Client: My starting design is a 68-residue minibinder against a glycosyl transferase family 28 C-terminal domain-containing protein from Alphaproteobacteria.

Target: MAAARRTRCRSLGERAVNGVFVSVGSMMPFDRLVQAMDEWAAAHPDVPVEIQIGRGKYEPRHAKYVRMMPVVEYRQRVADARLFVAHAGMGSIISAIEAGKPLLMLARLQAQGEHNTDHQLATAASIGARPGLHVAGDVADLKARATVLLADAGAPPAPISRFADPKFTDRIRAFIEAA

Starting design: SEFKKLKKYILNIIDKNSYQKDLIFAQNMLENLLIEMEEDEDSDEDEIEELKQLLSIFREEYPDFSEF

The two are predicted to dock like this:
Amino acid sequence: MAAARRTRCRSLGERAVNGVFVSVGSMMPFDRLVQAMDEWAAAHPDVPVEIQIGRGKYEPRHAKYVRMMPVVEYRQRVADARLFVAHAGMGSIISAIEAGKPLLMLARLQAQGEHNTDHQLATAASIGARPGLHVAGDVADLKARATVLLADAGAPPAPISRFADPKFTDRIRAFIEAA
Amino acid sequence: SEFKKLKKYILNIIDKNSYQKDLIFAQNMLENLLIEMEEDEDSDEDEIEELKQLLSIFREEYPDFSEF
């Protein structure tokens, strides 16, 4: 018990391991996601929440936040979190898969001016059909799903094989070299 | 052209190690390049069509991605 406690350091290091990590990326503000998860944190005061807010203007009142962090720190936050929540970016998806961490994403809605097309809605729905990758349609759905997934995350996303399928790489090579 | 450079980059990944994460990253670069080329009036339409065909192969293998 004592050695396990000292080695694992339940007081400081494991606060990051036992909570929710939220990421909005580095280039674009995403205040709607930040505000939603800050409100979720207010409703769940015993769950640590940390939000990487980027260039956003909304500053959380209940969750911890940072604007940016080095890549190594970002990966550690994803790995240590019980739940990873993010905008629907390739970096978020890859990070979740590499860490074996279920990912909850907020879908952008054209009707709310978040994107110039609805193409992302169709892509997000396809992503949400895969184990371990979940897409919320709106803020209410995001908050509801965050609560459910924190209690029972289900299957992790399929692990990334280190190497690509040779059938795929053979097709790519053949296509490029046919010219 | 940027597309020719990217095709060489992809072949190098395949020849060197075929790491899945590098090919997923290359797909992201192709997706972004397509957006840029379709917005540029001076872009070669044959290159755009070839890029779309190459992307269709990537999208069959890696269908789950966000628009950038």
């Amino acid at each position: 018990m004592a050695a396990a406690r000292r080695t694992r350091c339940r007081s400081l290091g494991e606060r990051a391991v036992n909570g929710v990590f939220v990421s909005v990326g580095s280039m674009m503000p995403f205040d709607r996601l930040v505000q939603a998860m800050d409100e979720w944190a207010a409703a769940h005061p015993d769950v640590p929440v940390e939000i990487q807010i980027g260039r956003g203007k909304y500053e959380p009142r209940h969750a911890k936040y940072v604007r940016m962090m080095p890549v190594v720190e970002y990966r550690q936050r994803v790995a240590d979190a019980r739940l990873f929540v993010a905008h629907a970016g390739m970096g978020s998806i890859i990070s979740a898969i590499e860490a074996g961490k279920p990912l909850l994403m907020l879908a952008r809605l054209q009707a709310q001016g978040e994107h110039n097309t609805d193409h992302q809605l169709a892509t997000a729905a396809s992503i949400g059909a895969r184990p371990g990758l979940h897409v919320a349609g709106d803020v209410a759905d995001l908050k509801a799903r965050a609560t459910v997934l924190l209690a029972d995350a289900g299957a992790p996303p399929a692990p990334i094989s280190r190497f690509a399928d040779p059938k795929f790489t053979d097709r790519i090579r053949a296509f490029i070299e046919a010219a | 052209s940027e597309f020719k450079k990217l095709k060489k980059y992809i072949l190098n990944i395949i020849d060197k190690n075929s790491y899945q994460k590098d090919l997923i990253f290359a797909q992201n670069m192709l997706e972004n390049l397509l957006i840029e080329m379709e917005e540029d009036e001076d872009s070669d339409e044959d290159e755009i069509e070839e890029l779309k065909q190459l992307l269709s192969i990537f999208r069959e293998e890696y269908p789950d991605f966000s628009e950038f």

How does it sit?

Consultant: Its first and third helices cover the target's hydrophobic F168, I172, F175 and I176. Binder residues 18 to 20 hydrogen-bond to the target loop from S161 to A164, while the second helix and tail reach target I94 and M90. All structures and binding changes here are computed, not measured. Each binder mutant is compared with the baseline, the best design so far.

Client: Tell me if I to L at position 10 compromises binding.

Consultant: No, predicted binding is intact. Either isomer rests against target I176, so the swap appears conservative. The starting design remains the baseline.

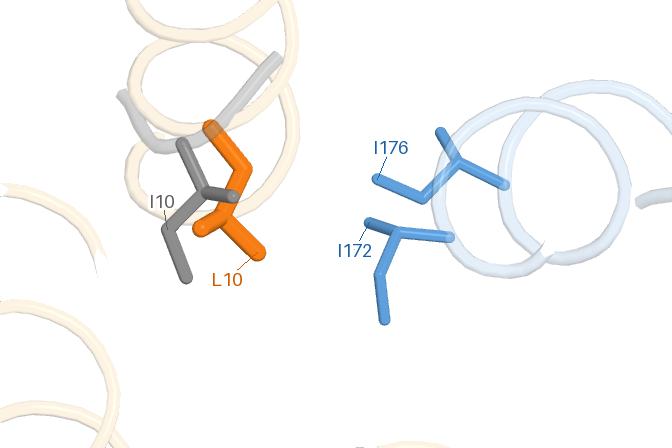
I to L at position 10, with the old side chain gray, the new one orange, and target I172 and I176 blue. In every panel, a dashed line is a polar contact in that particular model; the description keeps to bonds found in a majority of the models.

Client: Determine whether binding rises after L to F at position 11.

Consultant: No, it is predicted to stay flat. The ring keeps target R173 and I176 and adds E177, but binder D15 loses its salt bridge to R173, and binder K7 and L54 leave I176. These changes may cancel, and the baseline stands.

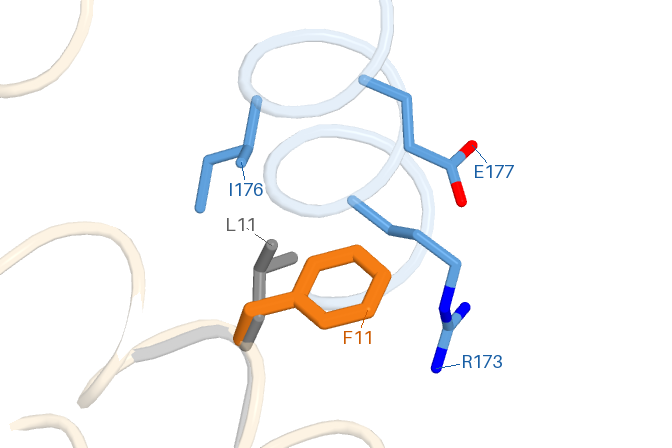
L to F at position 11, overlaid beside target R173, I176 and E177.

Client: Quick sanity check on E to I at position 67: gain, loss, or wash?

Consultant: A predicted gain. The tail glutamate has no stable partner, whereas isoleucine meets target A122, a nonpolar spot that probably suits it better. The binder also shifts, bringing its K21 onto target I94 and its F25 onto target M90. This becomes the baseline.

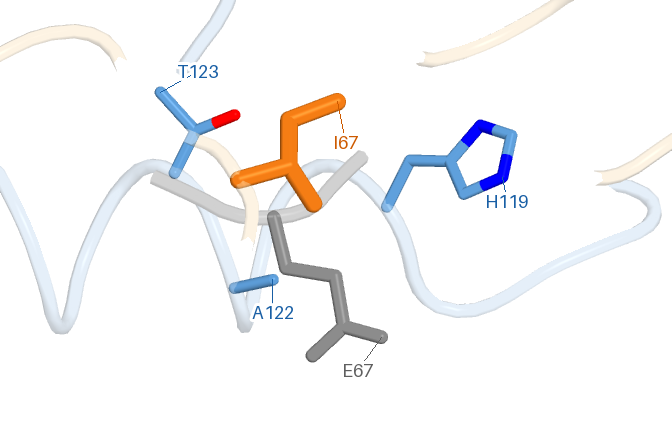
E to I at position 67, overlaid beside target H119, A122 and T123.

Client: Do Q to F at position 20, F to L at position 58 and S to N at position 66 compromise binding?

Consultant: Yes, predicted binding is severely compromised. Binder F20 reaches target I94 but cannot make glutamine's hydrogen bonds to target S161. The smaller L58 keeps target I172 but loses F168, and binder N66 drops a backbone hydrogen bond to target S126. The pose moves too, so no single mutation can be blamed. None is kept.

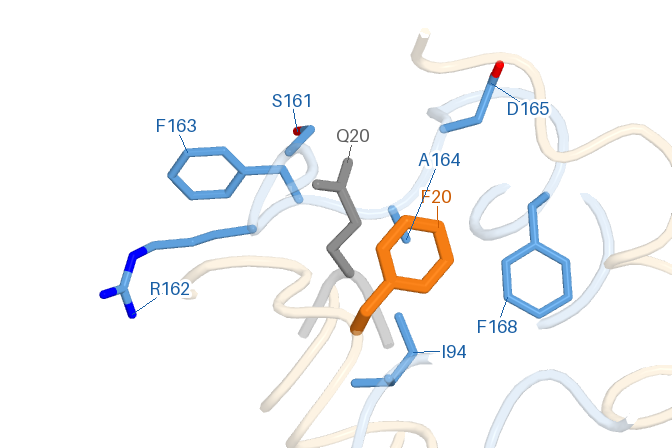
Q to F at position 20, near target I94, S161, R162 and A164.

Client: Does binding rise after L to P at position 11, Q to N at position 53 and F to I at position 65?

Consultant: No, it is predicted to fall sharply. Proline loses target R173 and may distort the binder's first helix. Binder N53 still touches target F175, but I65 retains only target M90, giving up I97 and I127 as the binder shifts. The baseline holds.

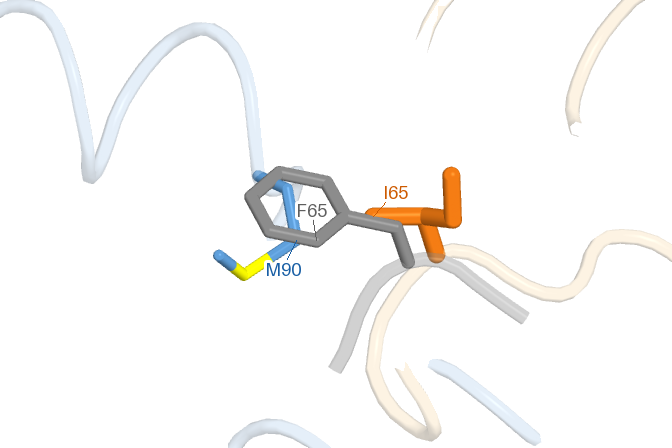
F to I at position 65, overlaid beside target M90.

Client: Q to S at position 20, N to F at position 32 and F to L at position 68: gain, loss, or wash?

Consultant: A computed gain. Binder S20 keeps the hydrogen bonds to target S161 and R162 and adds others to the backbone of F163 and A164, suggesting that a short polar side chain fits this loop. Binder F32 lies against target H119 without asparagine's hydrogen bond, and position 68 has no lasting contact either way. The mutations enter the baseline together, sharing the credit.

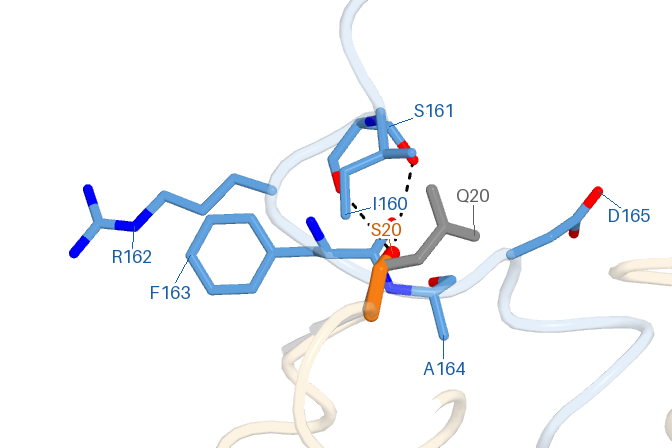
Q to S at position 20, along target residues I160 to D165.

Client: Tell me if Y to R at position 19 compromises binding.

Consultant: Yes, predicted binding is compromised. This binder loop position still touches target F163 but loses both packing and a hydrogen bond with R162. An aromatic ring probably suits that arginine better than another positive charge does. Tyrosine stays.

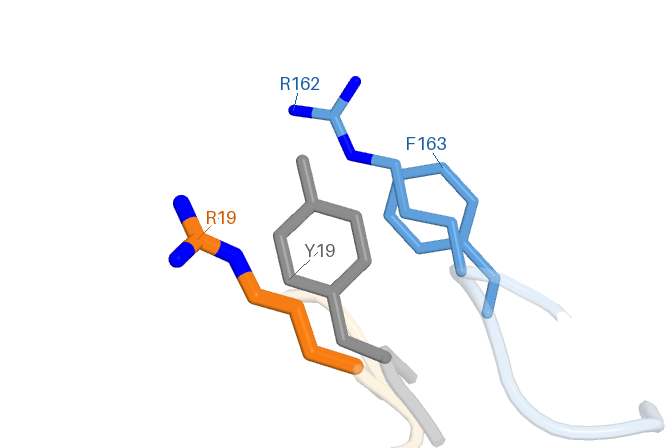
Y to R at position 19, beside target R162 and F163.

Client: Determine whether binding rises after Y to L at position 19, I to K at position 57 and F to Y at position 58.

Consultant: No, modelled binding falls steeply, and the baseline stays. The mutant cannot be placed reliably, so its contacts are unknown. In the baseline, binder I57 and F58 both cover target F168 and I172, where burying a charge or hydroxyl could be costly. The ring against target R162 is also removed.

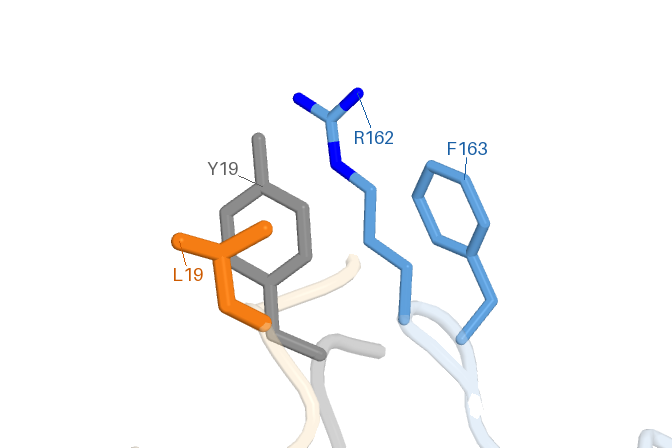
Y to L at position 19, superimposed on the baseline pose beside target R162 and F163.

Client: Quick check on S to G at position 18, L to F at position 23 and F to M at position 25: gain, loss, or wash?

Consultant: Gain, by prediction. Binder G18 preserves the backbone hydrogen bond with target A164. In the second helix, F23 extends beyond target F168 to A164 and T169, while M25 keeps target M90 and I94 but leaves G91. Binder Y19 loses its hydrogen bond to target R162, so that bond seems dispensable. This is the new baseline, though which mutation helps is unresolved.

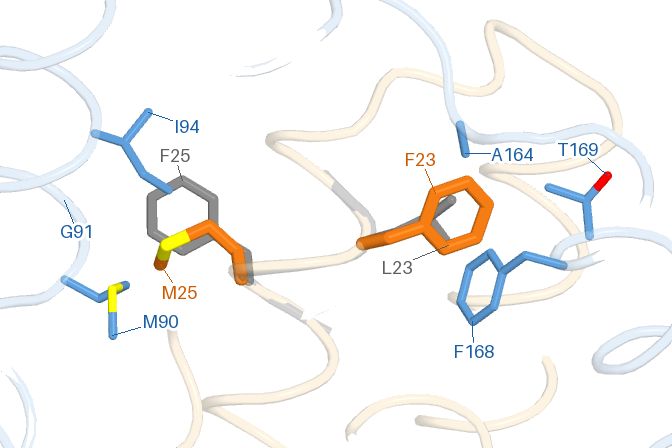
F to M at position 25 and L to F at position 23, near target M90, I94, A164, F168 and T169.

Client: Is binding compromised by F to G at position 23, I to M at position 24 and N to H at position 28?

Consultant: Yes, the predicted loss is large. No trustworthy pose emerges to explain it. Glycine removes the side chain facing target F168 and may loosen the second helix, while the other mutations alter residues that meet target M90. The baseline is unchanged.

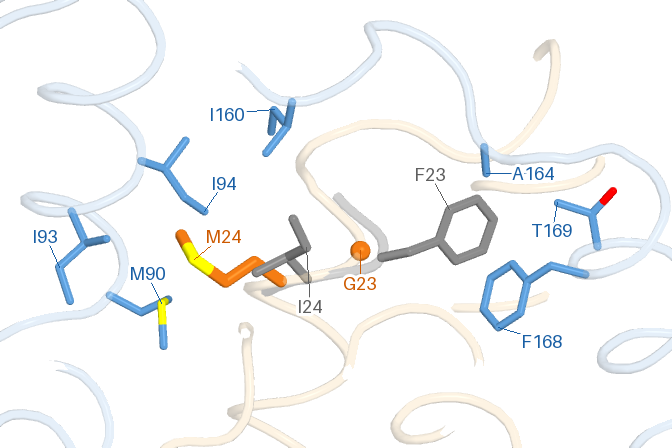
I to M at position 24 and F to G at position 23, superimposed on the baseline pose near target M90, I94, I160 and F168.

Client: Does binding rise after F to V at position 23?

Consultant: No, computed binding stays flat. Valine keeps target F168 while losing A164 and T169, which suggests that the ring's extra reach matters little. The baseline retains F23.

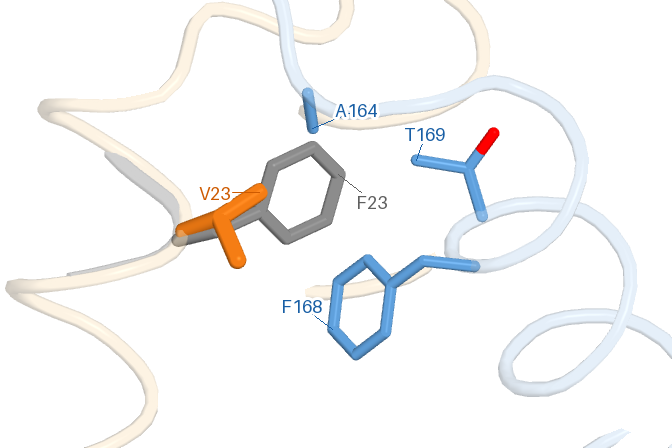
F to V at position 23, beside target A164, F168 and T169.

Client: D to Y at position 15, Y to N at position 19 and L to M at position 54: gain, loss, or wash?

Consultant: A predicted loss, so none carries forward. Binder Y15 forfeits the salt bridge to target R173, and N19 loses target F163, while M54 keeps target F175 and I176. Binder G18 and S20 also shed hydrogen bonds, so a looser hold on the target loop may contribute.

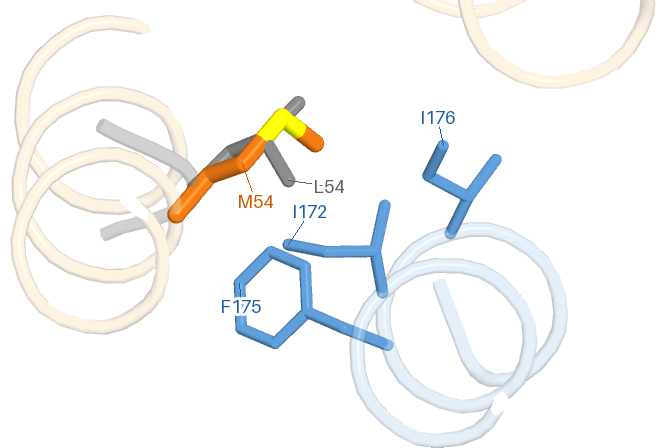
L to M at position 54, beside target I172, F175 and I176.

Client: Tell me if Y to S at position 62 compromises binding.

Consultant: Yes, predicted binding suffers greatly. Tyrosine, just past the third helix, leans on target F168, and serine seems too short to substitute. The binder's tail rearranges: its F65 leaves target I97 for F168, and its D64 trades a salt bridge with target R130 for a hydrogen bond to S161. The baseline keeps Y62.

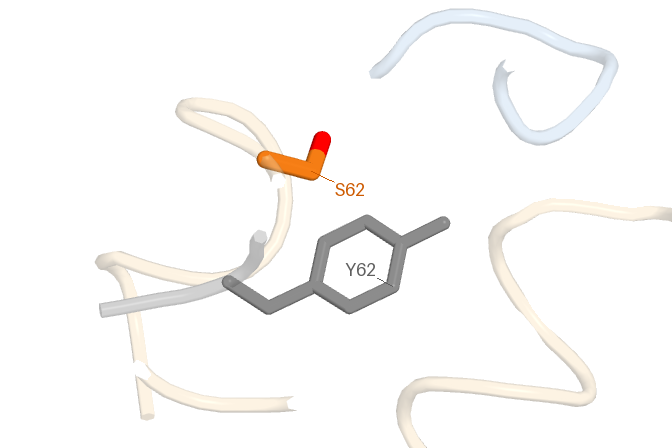
Y to S at position 62, with the old binder overlaid on the new pose.

Client: Determine whether binding rises after K to W at position 21, E to V at position 50 and D to W at position 64.

Consultant: No, it is predicted to fall a long way. Binder W21 adds contact with target I97 and I160, and V50 still meets target F175. However, the tryptophans erase salt bridges to target E98 and R130, and binder I24 leaves target M90 and I94. Bulk apparently cannot replace those interactions, and the baseline stands.

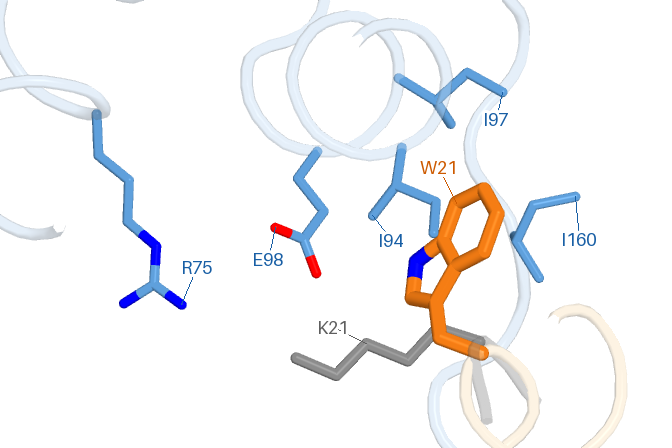
K to W at position 21, among target R75, I94, I97, E98 and I160.

Client: Quick check on K to E at position 7, N to L at position 17 and G to H at position 18: gain, loss, or wash?

Consultant: A predicted wash, leaving the baseline in place. Binder E7 still touches target I176, position 17 only grazes target F163, and H18 keeps the bond to target A164, which needs only backbone atoms.

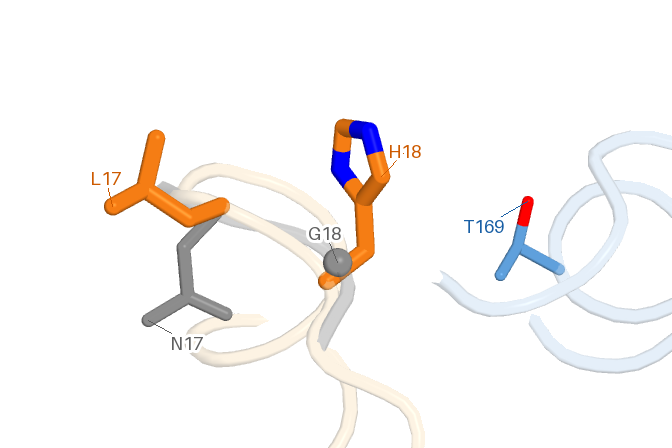
G to H at position 18 and N to L at position 17, near target T169.

Client: Which design is best overall?

Consultant: The one carrying G18, S20, F23, M25, F32, I67 and L68. Its interface is confidently modelled, and it is predicted to bind far better than the start.

Final design: SEFKKLKKYILNIIDKNGYSKDFIMAQNMLEFLLIEMEEDEDSDEDEIEELKQLLSIFREEYPDFSIL

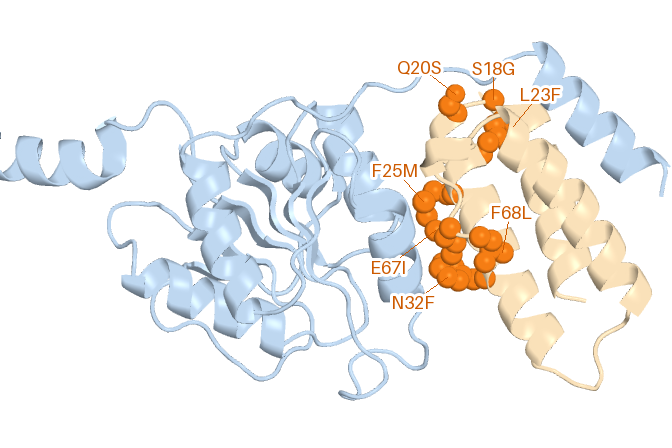
The final complex, with the target pale blue, the binder pale orange and side chains that differ from the start as orange spheres.

Client: What does this target want from a binder?

Consultant: The predictions favor hydrophobic cover for target F168, I172, F175 and I176, supplied by binder L11, I14, L54, I57, F58 and Y62, with either phenylalanine or valine at position 23. Along the target loop, they favor an aromatic residue at binder position 19 and probably a small hydrogen-bonding one at 20. Nonpolar binder residues at 24 and 25 cover target M90 and I94, while binder F65 and I67 anchor the tail near target I97 and A122.

They also favor keeping the salt bridges from binder D15, K21 and D64 to target R173, E98 and R130, respectively, though that evidence comes mostly from combined mutations. The clearest things to avoid in the binder are arginine at 19 and serine at 62. Proline or glycine within helices, bulk at 20 and added polarity at 57 or 58 are likely liabilities too.